Substitutions in a nanobody modelled against a Nocardia nova NIPSNAP protein

The target was a NIPSNAP domain-containing protein from Nocardia nova, possibly a single domain of it: MTNPIRGPGLRRLHANPHAATSVRRPAPYPAVAAIDRDRTMSDRRQYEIRRYRATPGQMGALLQRFRTHTAAILDRHMIRSVGYWVEHDDPDVLVYLVVHDGDPATNWSGFYADRDWIRAKEESEKAAGCALTTEVRTTMLSPVTGLPPFDSV

The starting binder was a nanobody (VHH), numbered here sequentially along its chain: QVQLQESGGGLVQAGGSLRLSCAASGSISNFEMLGWYRQAPGKQRELVAAIMGDGLLIYANSVKGRFTISRDNAANTVYLQMNSLKPEDTAVYYCNVEKLSRRTGSQNYWGQGTQVTVSS

Folding the sequences together gives this model.
């Protein structure tokens, strides 16, 4: 009996990222925002920052799984990569930002049930002799208008 | 260190219902993923439904709206309520927990499985 499933990657949803108040933000272009309200509201996408602690010695394997499998599988489930970083002062911590096209619960359901993901996780963990991560933290984020976007550099 | 035992499988006519139970003999707190998989003859094992460590519920498209996963922490048990059963749901159903470990990464524990057969 082949068991392609050892569970998808670690995921942790913390309580509501909407701890922020309902204070109205100033519009950066009042004339454009006032006229083109539907266009500005089209950027209601949900962003998600994810922080993984790699199992000691396994950051290389973790990154390789992302490069060869995870990032592409995320993308086909409407979980698009924005960027990937390793914490400067903690080389065992991977931080990455994604944006959801559509409902995050639906998107994650598709990702975790994806047979290619299940296989990639199983094979990478078998090769390593352990899981590749020990901790996952996630935070849902809403975009803030009127400040430079992270891709404007 | 965790033993899982499934129960509640059996033979049922299409359109019927079954409730699967998975009793654990060790703590199933501090998990990454806790849920149910199934394997039909000649097919790969597939995810059916799961509870993520943060409480997010996951369902395969083929069972969404018909199956409900839940847990009872006091009973150390996870359940799968299966309604509107179809012949395509015929499989051995396995309980699984992926437990977190800060030192060694996660560890997977599997039950022995329970047969579900849906007759047309």
């Amino acid at each position: 009996m082949t068991n392609p499933i050892r569970g998808p990657g670690l995921r942790r949803l913390h309580a509501n990222p909407h701890a922020a108040t309902s204070v109205r933000r100033p519009a950066p272009y009042p004339a454009v925002a006032a006229i083109d309200r539907d266009r500005t509201m089209s950027d209601r996408r949900q962003y998600e920052i994810r922080r993984y602690r790699a199992t000691p010695g396994q950051m290389g394997a973790l990154l390789q799984r992302f490069r060869t499998h995870t990032a592409a599988i995320l993308d086909r489930h409407m979980i698009r990569s924005v960027g990937y970083w390793v914490e400067h002062d903690d080389p065992d911590v991977l931080v990455y930002l994604v944006v959801h096209d559509g409902d995050p619960a639906t998107n994650w359901s598709g990702f975790y049930a994806d047979r290619d993901w299940i296989r990639a996780k199983e094979e990478s963990e078998k090769a390593a002799g352990c899981a590749l991560t020990t901790e996952v933290r996630t935070t849902m984020l809403s975009p803030v208008t009127g400040l430079p976007p992270f891709d404007s550099v | 260190q965790v033993q899982l035992q499934e129960s509640g499988g059996g033979l049922v006519q299409a359109g019927g219902s079954l409730r699967l139970s998975c009793a654990a003999s060790g703590s199933i707190s501090n998990f990454e993923m806790l849920g149910w998989y199934r394997q039909a003859p000649g097919k790969q094992r597939e995810l059916v439904a799961a509870i993520m460590g943060d409480g997010l519920l996951i369902y395969a498209n083929s069972v969404k709206g018909r199956f409900t996963i839940s847990r009872d922490n006091a009973a150390n048990t996870v359940y799968l309520q299966m309604n509107s059963l179809k012949p395509e749901d015929t499989a051995v159903y396995y309980c699984n927990v992926e437990k977190l470990s800060r030192r060694t990464g996660s560890q997977n524990y599997w039950g022995q499985g329970t047969q579900v057969t849906v007759s047309s």

The binder began on a helical face of the target. Its CDR2 residues M52, L56 and I58, with framework L47, covered a largely nonpolar patch formed by target A105, W108, S109, Y112 and A113. Binder E46 and E98 made salt bridges to target R115 and K121, respectively.

All structures and effects described here are a structural model's predictions, plausible but untested by experiment. Each variant was built from, and compared with, the best design up to that point, called the reference.

1. The first variant carried E32D/I58V and was predicted to bind about as tightly as the reference, the starting design. Neither acid at CDR1 position 32 held a steady contact with the target. The shorter V58 still lay against target S109 and Y112 but no longer reached W108. The binder also shifted, and its R45 gained a salt bridge to target E122, which may have offset the loss. Neither substitution was kept.

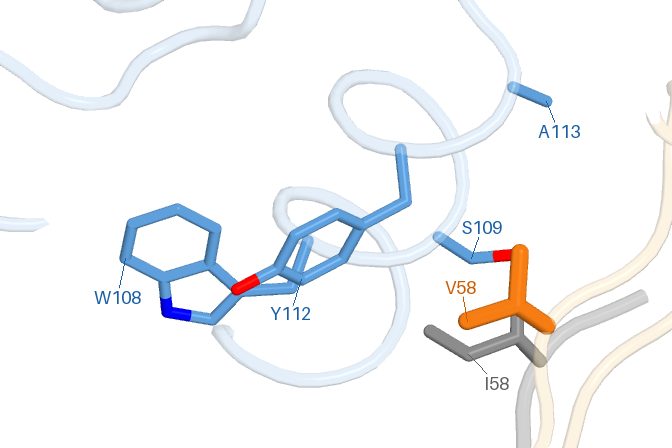
I58V beside target W108, S109, Y112 and A113, with the old side chain gray, the new one orange and target residues blue. Each close-up shows one of several predicted models, with close polar atoms joined by dashes; some don't hold up in repeat predictions, and the text doesn't count them.

2. Relative to the reference, M52L/S101N made a better predicted binder. In CDR2, L52 rested on target Y112 as methionine had, while in CDR3, N101 only grazed target T134, like the serine before it. The pose moved, bringing binder M33 onto Y112 and Q44 against R115, at the cost of the E46 salt bridge and with binder D54 now near target E48. The gain may have come from this reseating, but it could not be assigned to either substitution. Both were carried forward.

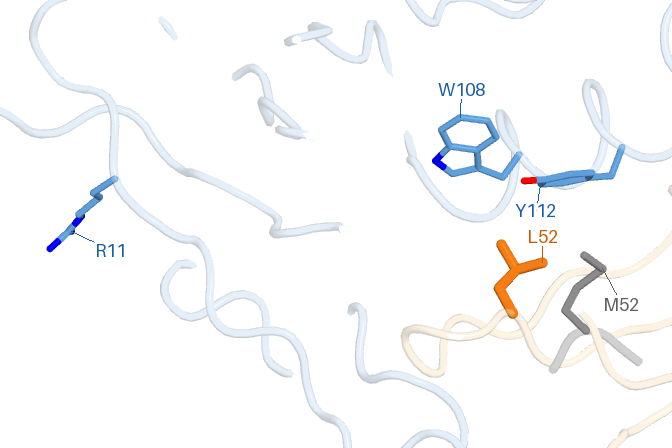
M52L with target R11, W108 and Y112.

3. Predicted binding after L56Y was far worse than that of the reference. Binder L56 had fitted against target A105 and W108, whereas the tyrosine variant could not be placed reliably on the target. A larger, rigid ring probably did not fit the space that leucine occupied.

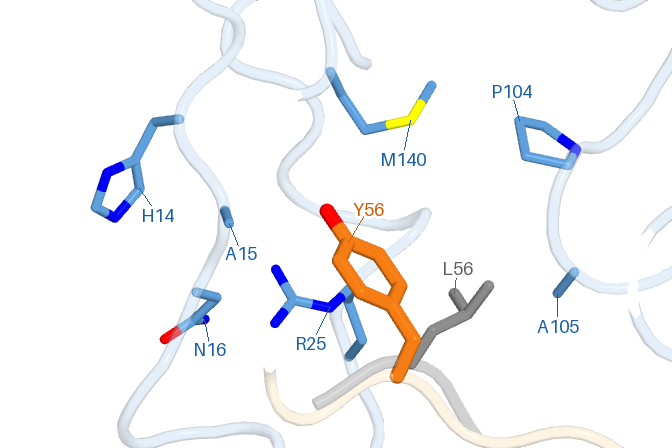
L56Y, laid onto the reference pose, with target H14, A15, N16, R25, P104, A105 and M140.

4. Introducing G55P/L56E sharply decreased the predicted affinity, leaving no dependable binding mode. Binder G55 had made no steady contact, but proline restricts the backbone and could have distorted CDR2. Glutamate, meanwhile, put a charge where L56 had met the nonpolar A105 and W108 of the target. Either could have been responsible.

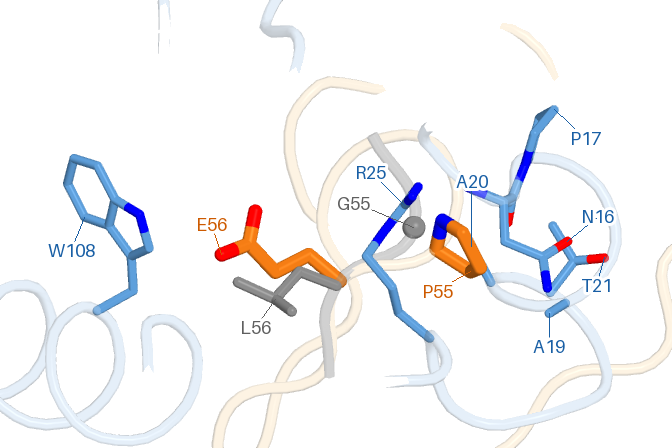
G55P/L56E, laid onto the reference pose, with target N16, P17, A19, A20, T21, R25 and W108.

5. The G105R variant was expected to be much less able to bind, and its position on the target was uncertain. In the reference, this CDR3 glycine lightly brushed target T55, A131, T133 and T134. So close an approach presumably left little room for arginine.

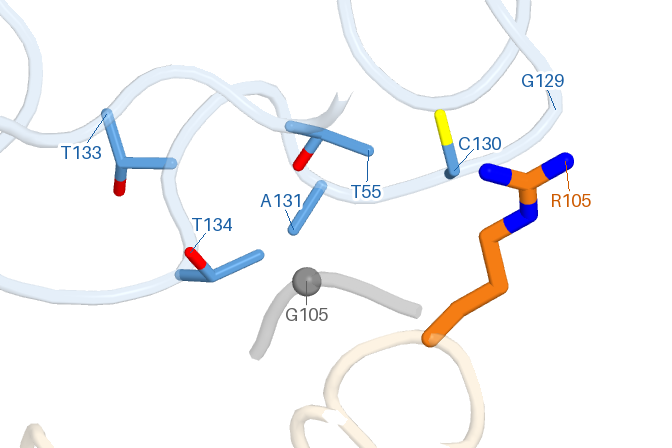
G105R with target T55, G129, C130, A131, T133 and T134.

6. Next came G55R, modelled as a much looser binder with no well-defined pose. Since binder G55 had no lasting target contact, lost interactions did not explain this. Glycine can adopt backbone angles unfavorable to other residues, and the CDR2 turn may have needed that freedom, which would also fit the G55P/L56E result.

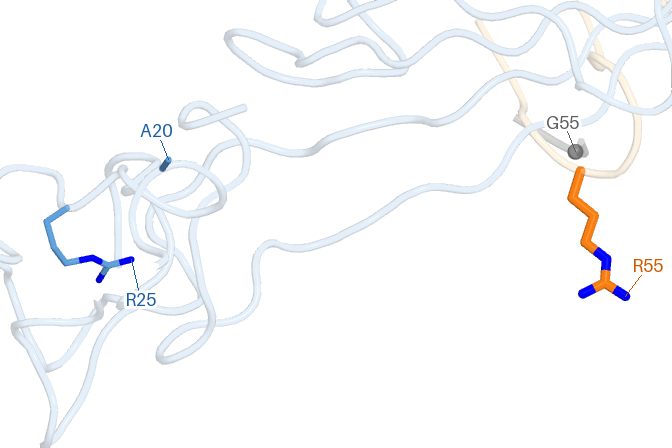
G55R with target A20 and R25.

7. Against the reference, I58Q gave a far poorer predicted binder that could not be positioned with confidence. Binder I58 had sat across target W108, S109 and Y112. Valine had been tolerated here in the first variant, so the likely problem was the exchange of a branched hydrocarbon for a polar amide, which is costly to bury without hydrogen-bond partners.

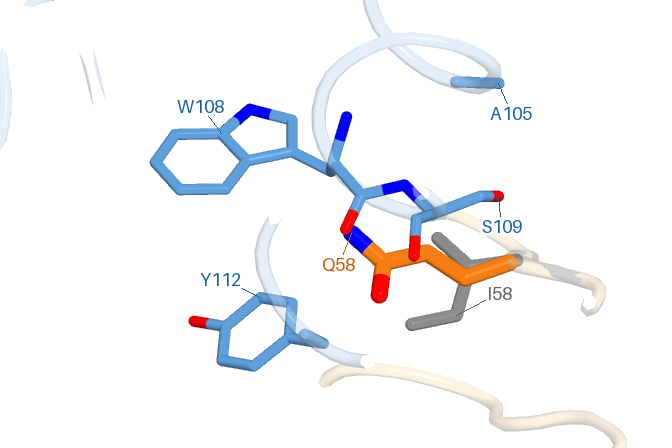
I58Q, laid onto the reference pose, with target A105, W108, S109 and Y112.

8. With I51L, computed binding fell far below that of the reference, and no convincing complex emerged. Binder I51 made no steady target contact, so the interface offered no explanation. This residue usually points into the nanobody core, where different branching might have disturbed the base of CDR2.

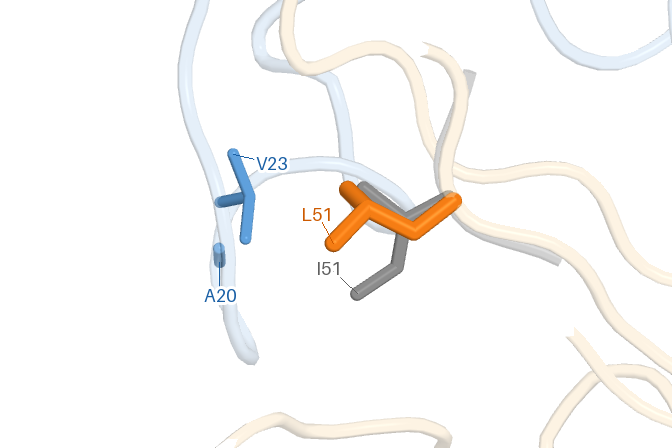
I51L with target A20 and V23.

9. Introducing R102L into CDR3 decreased the predicted affinity. Binder R102 had formed a salt bridge with E135 on a target strand, despite lying near the like-charged R53. Leucine made only glancing contact with T134 and E135, and binder L100 lost its hold on T134. The ion pair was apparently worth more than any relief from repulsion.

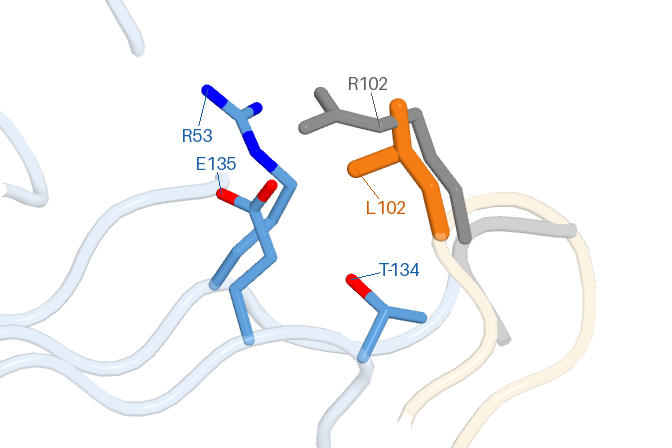
R102L with target R53, T134 and E135.

10. E32T/I58H was thought to leave the binder far less able to bind, with no trustworthy placement. In the current reference, binder E32 lay against target V136, and I58 against W108, S109 and Y112. Threonine shortened the first side chain and removed its charge, while histidine brought a polar ring to the aromatic patch. Their effects could not be separated.

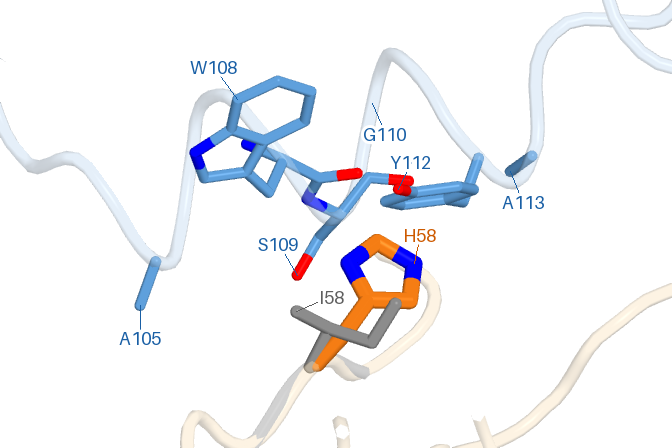
I58H, laid onto the reference pose, with target A105, W108, S109, G110, Y112 and A113.

11. The variant bearing D54S was predicted to bind more tightly than the reference. Binder D54 had leaned on target T138 with its carboxylate close to that of target E48. Serine only skimmed T138 but removed the like-charge pairing, the probable source of the gain. This variant became the reference.

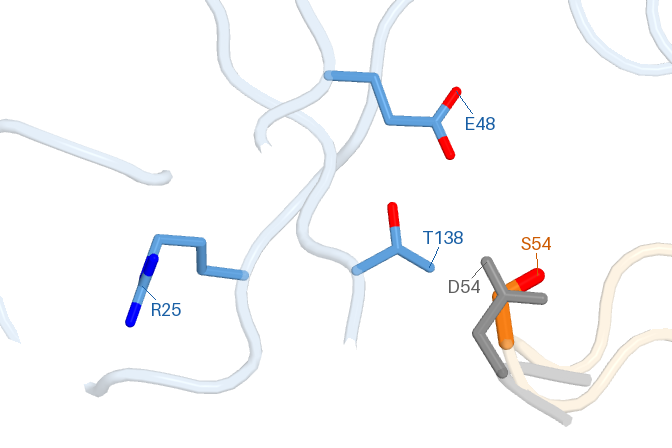
D54S with target R25, E48 and T138.

12. Relative to this new reference, S54A made a much poorer predicted binder. Alanine made fuller contact with target T138 than serine had, yet the overall pose shifted. The contacts did not account for so large a loss, although the serine hydroxyl may have helped to shape or solvate the loop.

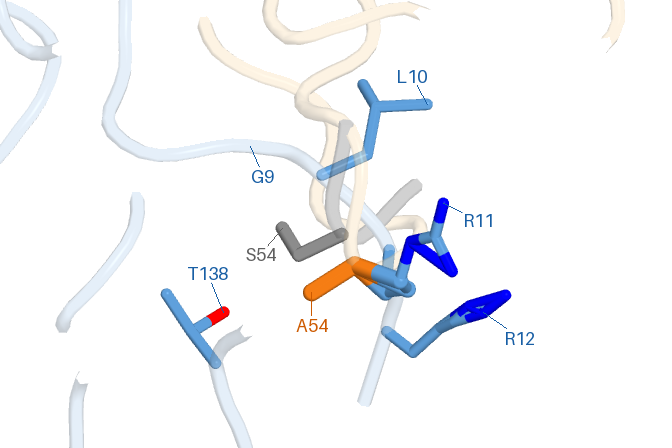
S54A with target G9, L10, R11, R12 and T138.

13. Modelled binding after E32S was far worse, and the binder no longer found a reliable position. Serine was probably too short to replace the contact of binder E32 with target V136, as threonine may have been earlier. The tolerance of aspartate in the first variant dated from a pose in which position 32 was not engaged.

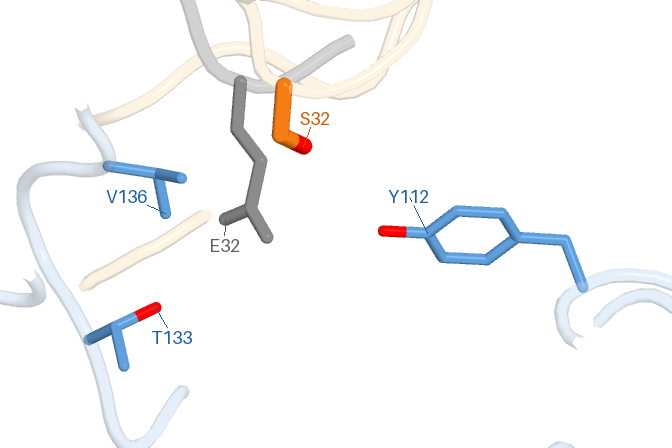
E32S with target Y112, T133 and V136.

14. Introducing S106R lowered the expected affinity. Binder S106 had made a main-chain hydrogen bond to the backbone of target T133. Arginine lost this bond and instead formed a salt bridge with target E125, while pressing against the like-charged K121. Binder L100 also gained contact with V136, but the new interactions seemingly did not repay the lost backbone pairing and the repulsion.

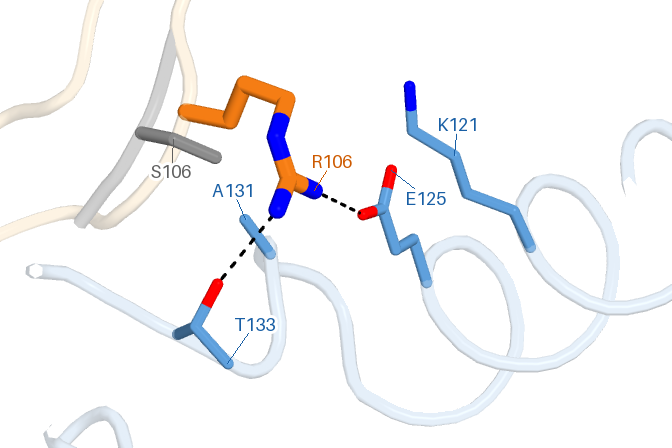
S106R with target K121, E125, A131 and T133.

15. The S54P/L100F variant was predicted to be less able to bind. Proline sat more fully on target T138 than serine had. In CDR3, F100 kept the contacts of leucine with target T134 and E135 and extended to V136, and binder S106 gained a hydrogen bond to the T133 backbone. Added contact thus brought no benefit. Loss of the S54 hydroxyl may have contributed, but neither substitution was tested alone.

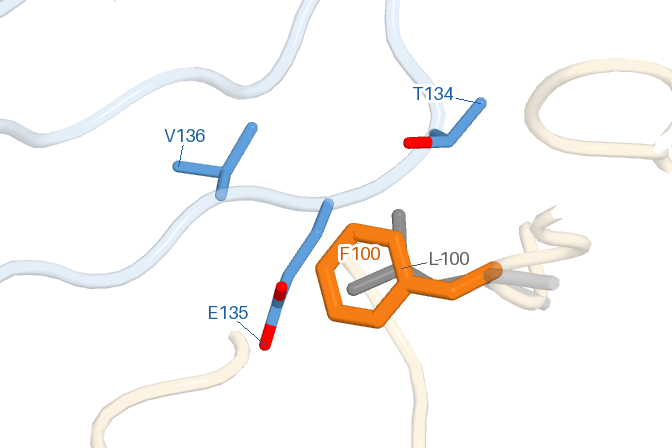
L100F with target T134, E135 and V136.

16. L100I yielded a looser binder than the reference in the model. Binder L100 had rested firmly on target T134 and E135, whereas isoleucine scarcely reached them. Branching nearer the backbone probably drew the side chain away from the strand.

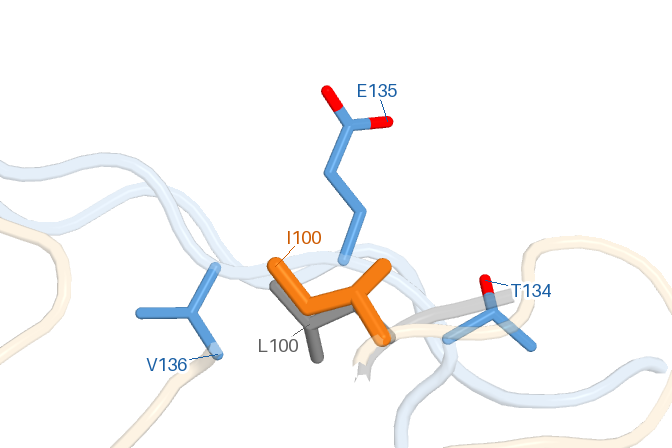
L100I with target T134, E135 and V136.

17. Relative to the reference, L100E made a far better predicted binder. Glutamate preserved the contacts of leucine with target T134 and E135, and added a hydrogen bond to the V136 backbone and a salt bridge to R137. Binder E32 and S106 also gained hydrogen bonds to target T133. These polar interactions appeared to outweigh the nearby negative charge of E135, and the substitution was kept.

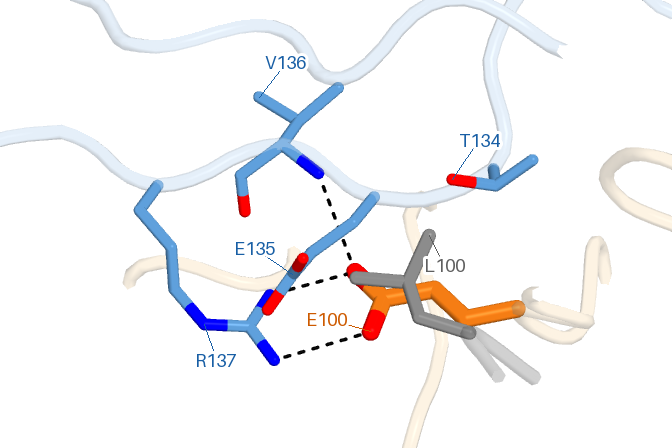
L100E with target T134, E135, V136 and R137.

The best design overall carried M52L/D54S/L100E/S101N. It was predicted to bind far better than the starting nanobody, through a confidently modelled interface: QVQLQESGGGLVQAGGSLRLSCAASGSISNFEMLGWYRQAPGKQRELVAAILGSGLLIYANSVKGRFTISRDNAANTVYLQMNSLKPEDTAVYYCNVEKENRRTGSQNYWGQGTQVTVSS

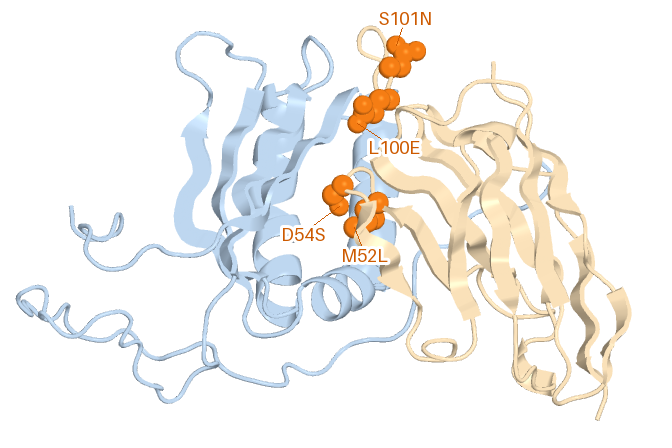
The final complex, with the target pale blue, the binder pale orange and the side chains that differ from the start as orange spheres.

The predictions favor a binder that treats this site as two surfaces. On the helical patch around target A105, W108 and Y112, they favor aliphatic side chains of moderate size: L52, L56 and I58, supported by M33 and L47. Variants with a bulky ring at 56, or with charged or polar replacements at 56 or 58, fared badly.

Along the target's T133 to R137 stretch, the predictions favor well-placed polar groups: binder E100 for R137 and the V136 backbone, R102 for E135, S106 for the T133 backbone, and E32 for T133 and V136. Binder E98 retains its salt bridge to target K121. Position 54 is best served by serine, avoiding an acid beside target E48, and I51, G55 and G105 are best left alone despite making little or no contact. Extra nonpolar contact or a new salt bridge did not by itself improve predicted binding, and the largest gain came where a charged side chain found polar partners while keeping the existing packing.